Pairing a minibinder with a strand of SirA

A β-strand at a protein surface poses two chemical problems at once. Its backbone needs hydrogen-bond partners in the correct register, while its side chains, some oily and some polar, each need a suitable neighbor. The target here, the sporulation inhibitor of replication protein SirA from Paenisporosarcina cavernae, presents such a strand beside an acidic loop and a helix. All structures and outcomes below are computer predictions, based on how a model rates the interface, and none is measured.

Target sequence: MGLVREYIVIHVKEEYVPFIHGKENHIHELFTDTYSLKKEIPLEFMYVCKELYWEEFMNVVASQTQEDYVHFSINKPTIFMHHPIKGEANITIFDQFIHISCKGNAMLDLDIFSLLSKTSNTYFAFQKNSKSYGWLRPIKHFV

Starting binder, 66 residues: MKYYEWKKTKLADGSYRVVVEIIDEDLGNKVVQMAGFKVKKDWNEDERKEYVKKHFPEVYEKYIKN

Computed backbone of the complex, before any changes:
């Protein structure tokens, strides 16, 4: 079985971005501790995160997916995407977080992050079974 | 009542993106499900249906087969 990369993505409210910026490791620790014990997203994330709207993601995927993705399927709450070289992704949109499962080339992950980031600049991701975390949109790009 | 419609877009490389949309009349004709694929030729409806039957069988059986 090929290696599957899984991510949890939260949509941070703009007013909370300044409180999280510079403290990302603390948010990651809260996620890791809660997930290791309960296999759930911390309740604190419910207050910090915006609700997600399925129709926005459906429209972005249908209109802005790169032409090289030869198959896609959109059936609420799940989006499936297939690239003949990069691999396959499943994206599930929950009320307050997104689950992403990627199988194949890591360039697939970047394509998915870029696609999601067309809806907002404040997505923050945690990779399951990894110590990797970060903001999806390169809003950290230096001017 | 749910029904299907086709959408077709010609792509820059000369191929076509074909999408079957599932539309729910009871929700104000809202699209509730989609399946999309890329083909090199401008397929007719029978060719599109055959592709959906093979690659998206749940969509075919539920909404397209009549």

The binder's third strand pairs with the target's: Met34, Gly36 and Lys38 make backbone hydrogen bonds to SirA's Ile74, Phe72 and Val70, respectively. In each trial, the changed residues belong to the binder and the partners they touch belong to the target. The starting design serves as the current lead until a variant outranks it.

The first trial changes Val19 to Ala, Gln33 to Glu and Phe37 to Asn. Val19 rests against the target's Phe72, Gln33 lies against Asn75, and Phe37 grazes Val70. The variant is predicted to bind more weakly, and the model cannot place it reliably. Shrinking one nonpolar side chain and making another polar may remove support from the sheet, although the new charge could also contribute.

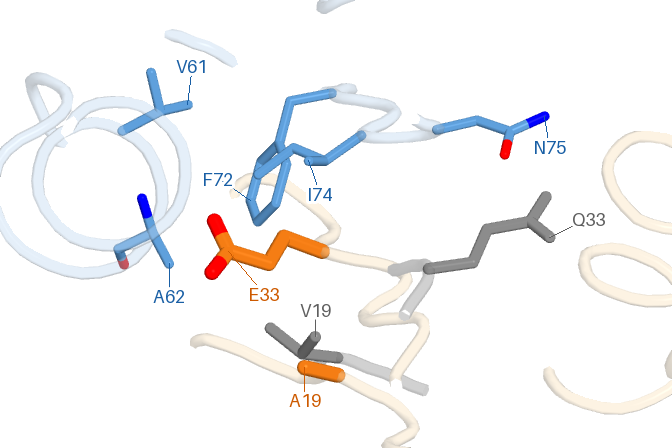
Gln33 to Glu and Val19 to Ala, overlaid on the earlier pose near SirA's Phe72 and Asn75, with old side chains gray, new ones orange and target residues blue. Throughout, dashed lines are the polar contacts of just the one model drawn; only those that persist from model to model count as bonds in the text.

The second trial takes Lys30, which forms a salt bridge with the target's Glu55, to Gly, and Gln33, beside Asn75, to Val. Computed binding goes down, with no dependable binding geometry. Glycine cannot supply the charge pair and tends to loosen a strand, but its effect is not separated from that of the valine.

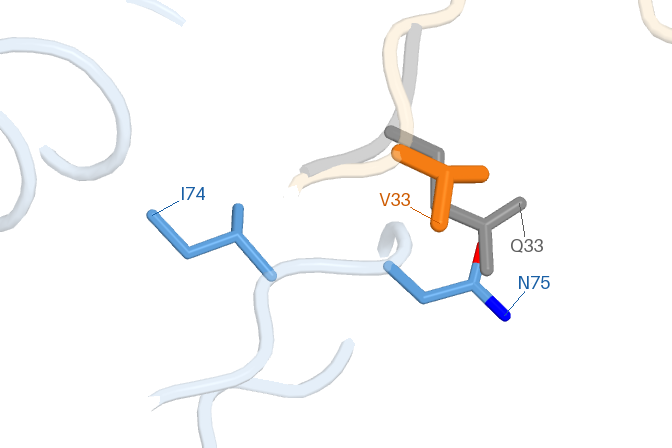
Gln33 to Val, overlaid on the earlier pose beside SirA's Ile74 and Asn75.

Next come Lys38 to Arg and His55 to Phe. The lysine contacts Val70 of the target, and the histidine, on the binder's helix, leans on His71. Predicted binding is about the same, so the current lead stays. Arg38 keeps the backbone bond and Phe55 still meets His71, while packing at Val70 and between Val19 and Phe72 fades. Preserving a positive charge and a ring probably explains the tolerance.

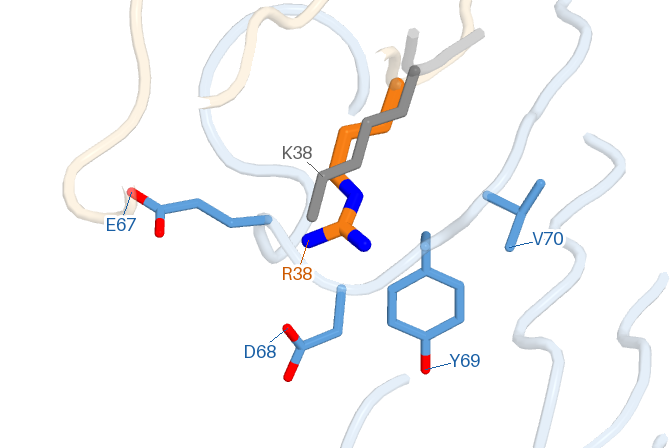
Lys38 to Arg, with SirA's Glu67, Asp68, Tyr69 and Val70.

The fourth trial combines Gln33 to Thr, Met34 to Phe and Tyr51 to Asn. Gln33 touches Asn75, Met34 nestles among the target's Met58, Ala62 and Ile74, and Tyr51 both lies against His71 and hydrogen-bonds to it. The combination is expected to hurt, and its placement is uncertain. A rigid ring may fit poorly where flexible methionine sits, and asparagine may be too short to replace tyrosine.

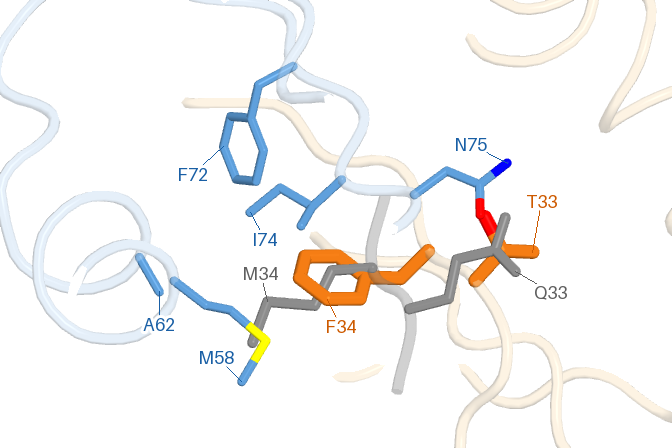
Met34 to Phe and Gln33 to Thr, with SirA's Met58, Ala62, Ile74 and Asn75.

In the fifth trial, Ala35 goes to Val and Trp43 to Met. Ala35, in the pairing strand, only brushes the target's Phe72 and Ser73, while Trp43 lies in a loop with no lasting target contact. This variant is predicted to bind much more tightly and becomes the current lead, carrying both changes forward. Val35 now packs against Ser73, Met43 stays clear of SirA, and Lys38 loses its packing on Val70. Valine favors β-structure and may steady the strand while filling a small gap, though an indirect effect of Met43 remains possible.

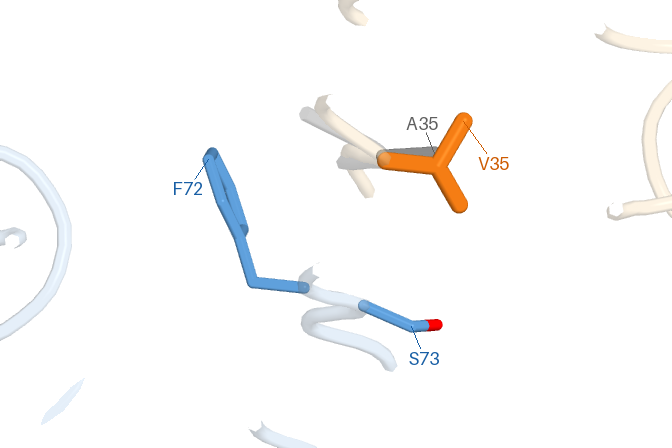
Ala35 to Val, beside SirA's Phe72 and Ser73.

The sixth trial changes Val19 to Leu and Val35 to Leu, at contacts with the target's Phe72 and Ser73, respectively. Computed binding drops sharply. Both leucines keep those partners, but Met34 loses a contact it makes with Phe72 in the current lead, and the salt bridge from Lys30 to Glu55 disappears. The longer side chains may push the surfaces slightly out of alignment.

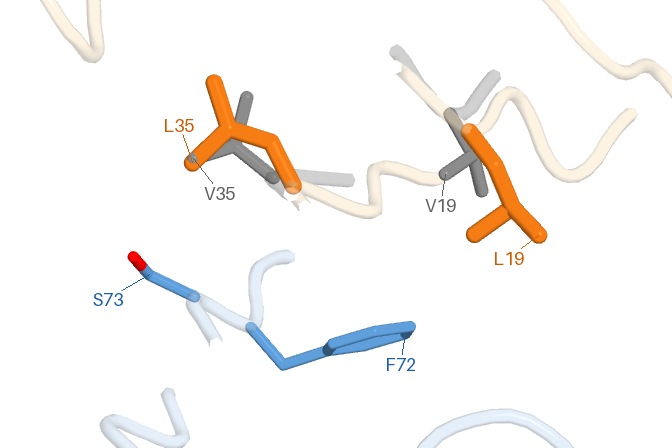
Val35 to Leu and Val19 to Leu, with SirA's Phe72 and Ser73.

Lys30 to Glu is then paired with Phe37 to Tyr. The lysine is the charge partner of the target's Glu55, and the phenylalanine skims Val70 and His71. Much weaker binding is predicted. Tyr37 remains just as peripheral, whereas Glu30 puts a negative charge close to Glu55. Turning attraction into repulsion is the likelier cause.

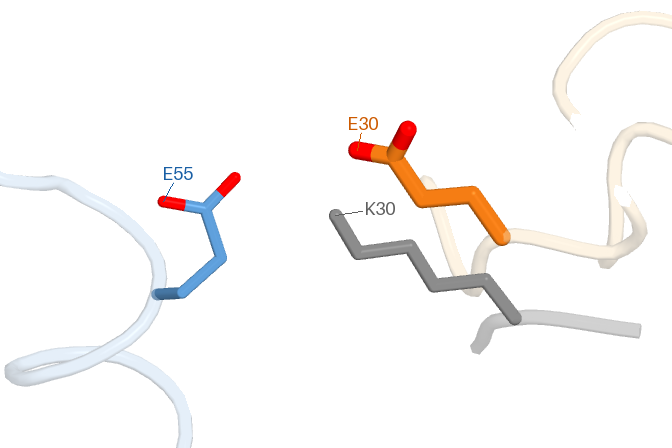
Lys30 to Glu, near SirA's Glu55.

The eighth trial changes Gln33 to Glu, next to the target's Asn75, and Lys38 to Gln. In the current lead, Lys38 lies against Glu67 and hydrogen-bonds to its backbone, besides pairing with Val70. These changes are expected to hurt considerably. Glu33 still touches Asn75, but Gln38 retains only the backbone pairing, and the Lys30 salt bridge is lost. Both changes make the binder more negative, which plausibly suits this acidic surface poorly.

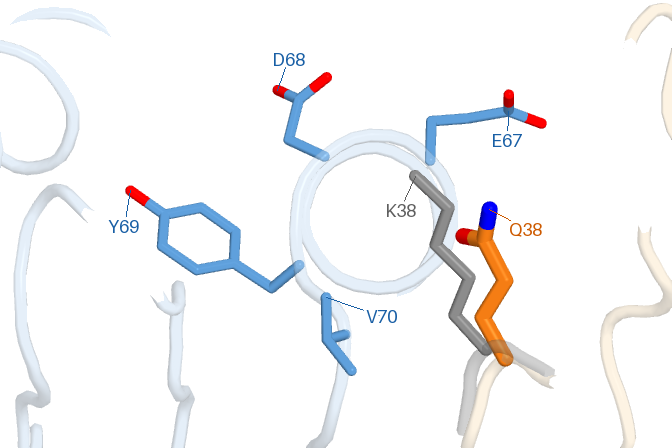
Lys38 to Gln, with SirA's Glu67, Asp68, Tyr69 and Val70.

The ninth trial brings Arg17 to Asn, His55 to Met and Phe56 to Trp. From the binder's second strand, Arg17 lies across the target's Phe72 and hydrogen-bonds to the backbone of Gln66 and Tyr69. His55 and Phe56 both touch His71. Computed binding falls steeply, and no reliable complex emerges. Asparagine lacks arginine's reach and charge, though the altered packing around His71 may matter too.

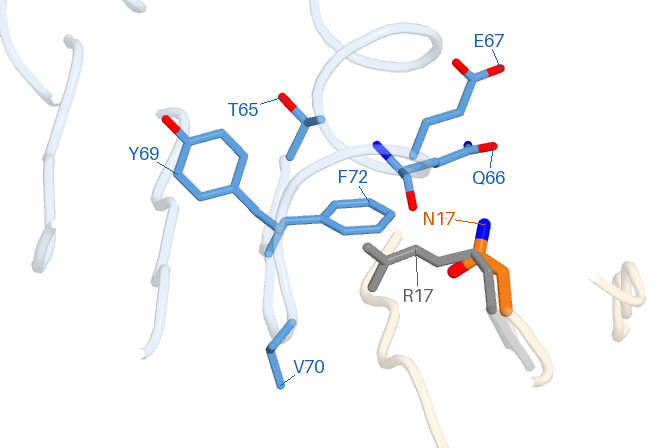
Arg17 to Asn, with SirA's Gln66, Tyr69 and Phe72.

In the tenth trial, Arg17 goes to Lys and Phe56 to Tyr, again involving the contacts with the target's loop, Phe72 and His71. The variant is predicted to bind far more weakly. Tyr56 keeps His71 and adds a hydrogen bond to the Phe72 backbone. Lys17 gives up arginine's contacts, instead bonding to the Ala62 backbone and resting on Gln66. Charge alone seems insufficient here, perhaps because arginine's flat guanidinium group can reach several backbone carbonyls at once.

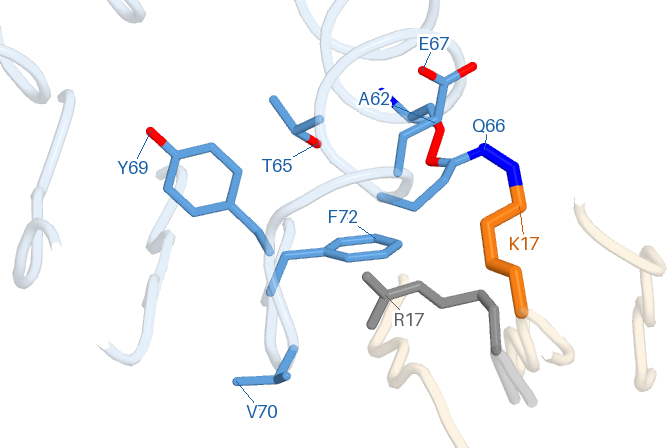
Arg17 to Lys, with SirA's Ala62, Gln66, Tyr69 and Phe72.

The eleventh trial changes Ala12 to Tyr, Val19 to Leu and Lys38 to Asn. Ala12 sits in a loop just within reach of the target's Glu67, Val19 meets Phe72, and Lys38 engages Glu67 and Val70. Computed binding goes down a long way. Tyr12 finds no stable partner, yet Asn38 hydrogen-bonds to the backbone of Gln66, Glu67 and Tyr69. Leu19 stays on Phe72, which gains Phe56 as a neighbor and loses Met34. Extra hydrogen bonds apparently fail to offset the lost charge or the shifted packing.

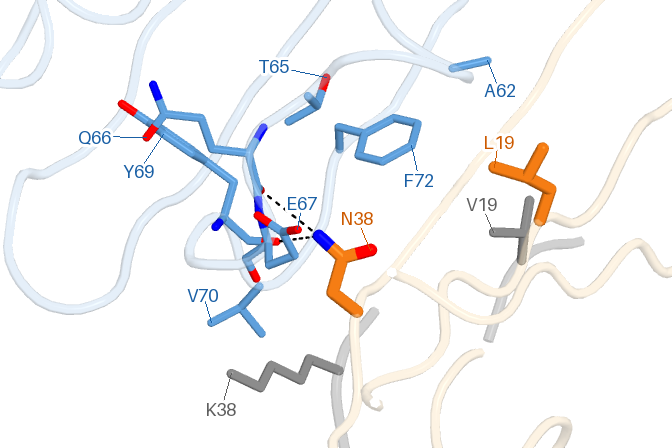
Lys38 to Asn and Val19 to Leu, with SirA's Gln66, Glu67, Tyr69, Val70 and Phe72.

Leu11 to Lys, Arg17 to Glu and Gln33 to Met make up the twelfth trial. Leu11, on the first strand, rests against the target's Glu67, Arg17 holds the loop backbone and Phe72, and Gln33 touches Asn75. The set is expected to hurt badly, and the model settles on no clear arrangement. A carboxylate at position 17 cannot donate hydrogen bonds to the loop and would probably be repelled by its acids.

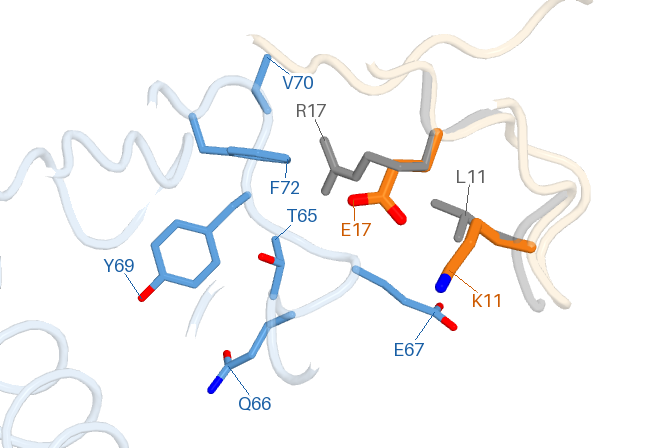
Arg17 to Glu and Leu11 to Lys, overlaid on the earlier pose near SirA's Gln66, Glu67, Tyr69 and Phe72.

The thirteenth trial takes Lys30, the partner of the target's Glu55, to Glu, and Val32, which lightly touches Ile74 and Asn75, to Pro. Predicted binding is far weaker, with no trustworthy placement. Besides the charge reversal, proline lacks a backbone NH and may distort the pairing strand.

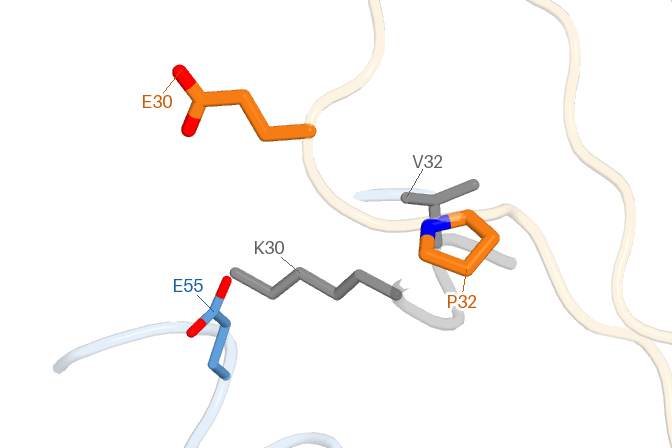
Val32 to Pro and Lys30 to Glu, with SirA's Glu55.

The fourteenth trial changes Arg17 to Trp, Val19 to Asn and Met34 to Trp. All three original side chains touch the target's Phe72, with Arg17 also reaching the loop and Met34 contacting Ala62 and Ile74. Computed binding declines greatly, and the binder's position is left unresolved. Two bulky rings and a polar amide probably cannot reproduce the fit around Phe72.

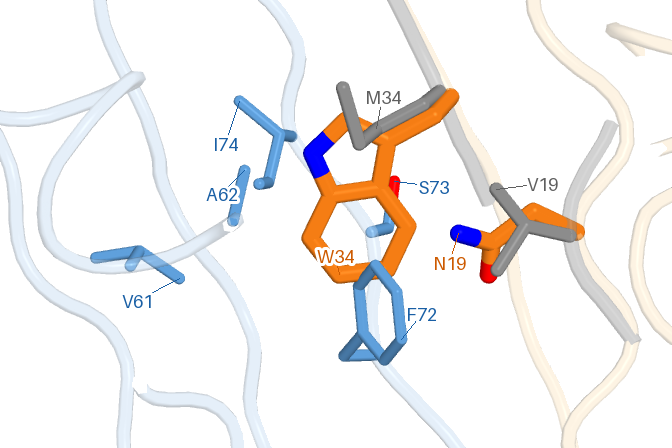
Met34 to Trp and Val19 to Asn, overlaid on the earlier pose near SirA's Ala62, Phe72 and Ile74.

Next, Arg17 goes to Tyr, Val35 to Tyr and His55 to Thr. The old residues contact the target's loop and Phe72, Ser73, and His71, respectively. This design is predicted to bind much more weakly and yields no convincing complex. Tyr17 lacks the arginine's charge and hydrogen-bonding pattern, and Tyr35 may overfill a space where leucine also accompanied a loss.

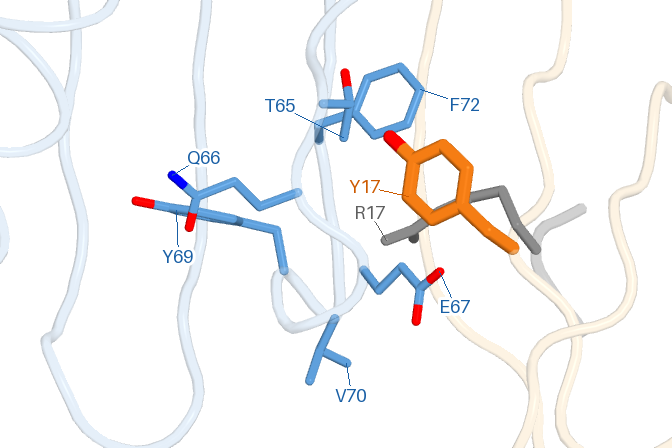
Arg17 to Tyr, overlaid on the earlier pose near SirA's Gln66, Tyr69 and Phe72.

The sixteenth trial changes Leu11 to Val and Tyr51 to Phe. Leu11 touches the target's Glu67, and Tyr51 offers both packing and a hydrogen bond to His71. Computed binding goes down markedly. Val11 no longer holds contact with SirA, and Phe51 keeps the packing without the hydrogen bond. Phe56 gains contact with Phe72, apparently too little compensation. Either small deletion could be responsible.

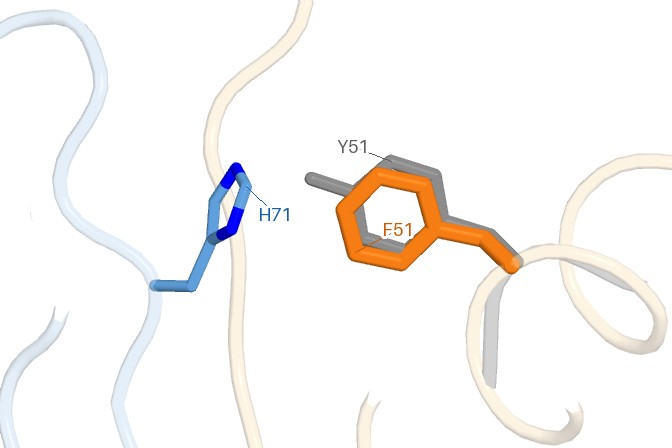
Tyr51 to Phe beside SirA's His71, with the old binder overlaid on the new pose.

The seventeenth trial combines Leu27 to Lys, Gln33 to Leu and Phe56 to Glu. Leu27 is a loop residue with no consistent target contact, Gln33 lies against Asn75, and Phe56, in the loop after the helix, rests on His71. Computed binding goes up greatly, and all three changes enter the current lead. Glu56 keeps the packing and hydrogen-bonds to the target's His71 and Ser73. Leu33 still meets Asn75, and Lys27 stays off the interface. Arg17 gains a bond to the Glu67 backbone and Lys38 regains its packing on Val70, while Val19 and Met34 slip off Phe72 and Val35 off Ser73. A carboxylate matched to polar side chains is an attractive explanation, but no variant tests it alone.

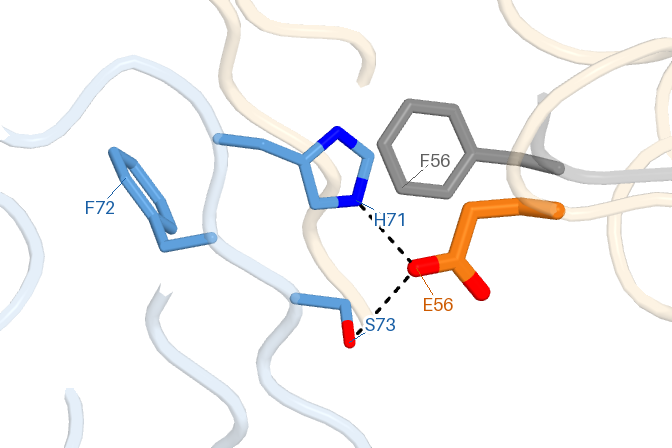
Phe56 to Glu, with SirA's His71, Phe72 and Ser73.

The eighteenth trial changes Arg17 to Ala and Tyr51 to Phe. Arg17 now bonds to the backbone of the target's Glu67 and Tyr69 while covering Phe72, and Tyr51 still bonds to His71. The pair is expected to hurt severely, and the model offers no firm placement. Removing side-chain hydrogen bonds at both the loop and the strand probably leaves the binder poorly anchored.

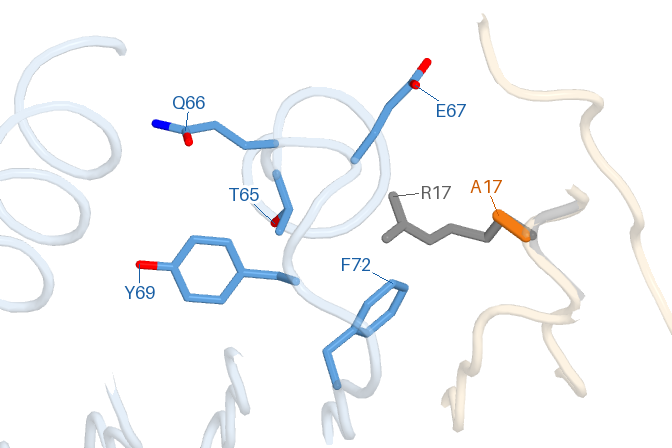
Arg17 to Ala, overlaid on the earlier pose near SirA's Glu67, Tyr69 and Phe72.

The nineteenth trial takes Leu11, against the target's Glu67, to Ala, and Glu56, bonded to His71 and Ser73, to Arg. Far weaker binding is predicted, again without a reliable geometry. Arginine cannot accept hydrogen bonds as glutamate does, and alanine is probably too short to reach Glu67.

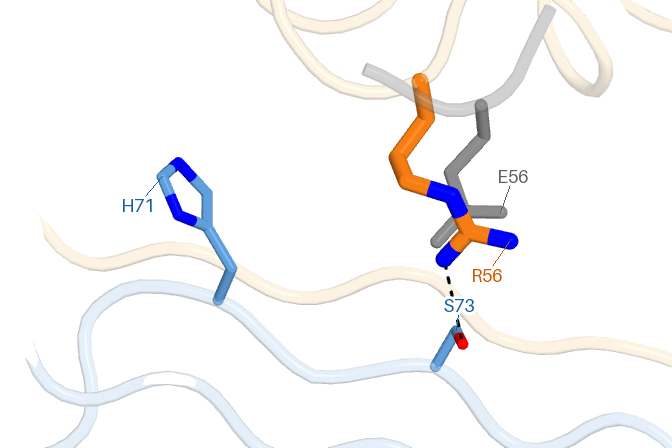
Glu56 to Arg, with SirA's His71 and Ser73.

The best design overall is the one from the seventeenth trial. It carries Leu27 to Lys, Gln33 to Leu, Ala35 to Val, Trp43 to Met and Phe56 to Glu, and is predicted to bind much more tightly than the start, with a confidently modelled interface.

Final binder: MKYYEWKKTKLADGSYRVVVEIIDEDKGNKVVLMVGFKVKKDMNEDERKEYVKKHEPEVYEKYIKN

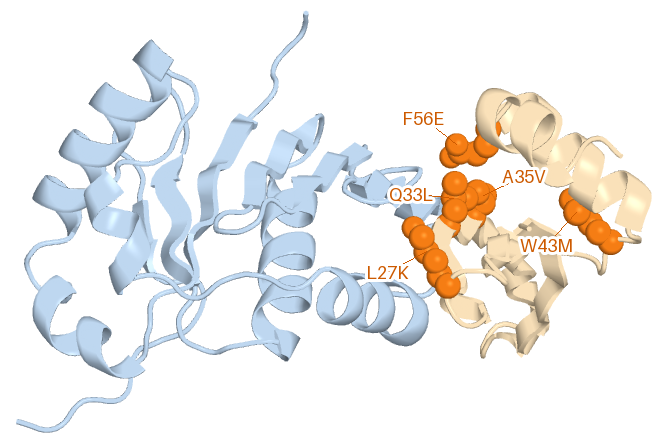
The whole final complex, with SirA pale blue, the binder pale orange and side chains that differ from the start as orange spheres.

The predictions favor a binder that pairs its backbone with SirA's Val70, Phe72 and Ile74 through positions 38, 36 and 34. Along that strand, they favor flexible Met34 against the target's Met58, Ala62 and Ile74, compact Val35, and Leu33 beside Asn75. The target's acidic loop appears to want positive, hydrogen-bonding partners: Arg17 for its backbone and the nearby Phe72, and Lys38, which in the final model forms a salt bridge with Asp68. Leu11 and the backbone of Ala12 also engage Glu67, although the binder's Asp13 leaves a like charge nearby. The target's His71 and Ser73 seem best served by polar groups, with Tyr51 bonding to the histidine and Glu56 to both.

Because every trial combines changes, these preferences remain inferences. On that footing, the predictions argue against replacing Arg17 even with lysine, neutralizing position 38, shortening Leu11 or removing the hydroxyl of Tyr51. They also disfavor side chains larger than valine at 19 or 35, aromatic rings at 34, proline in the pairing strand, arginine at 56, and an acid at 30 facing the target's Glu55.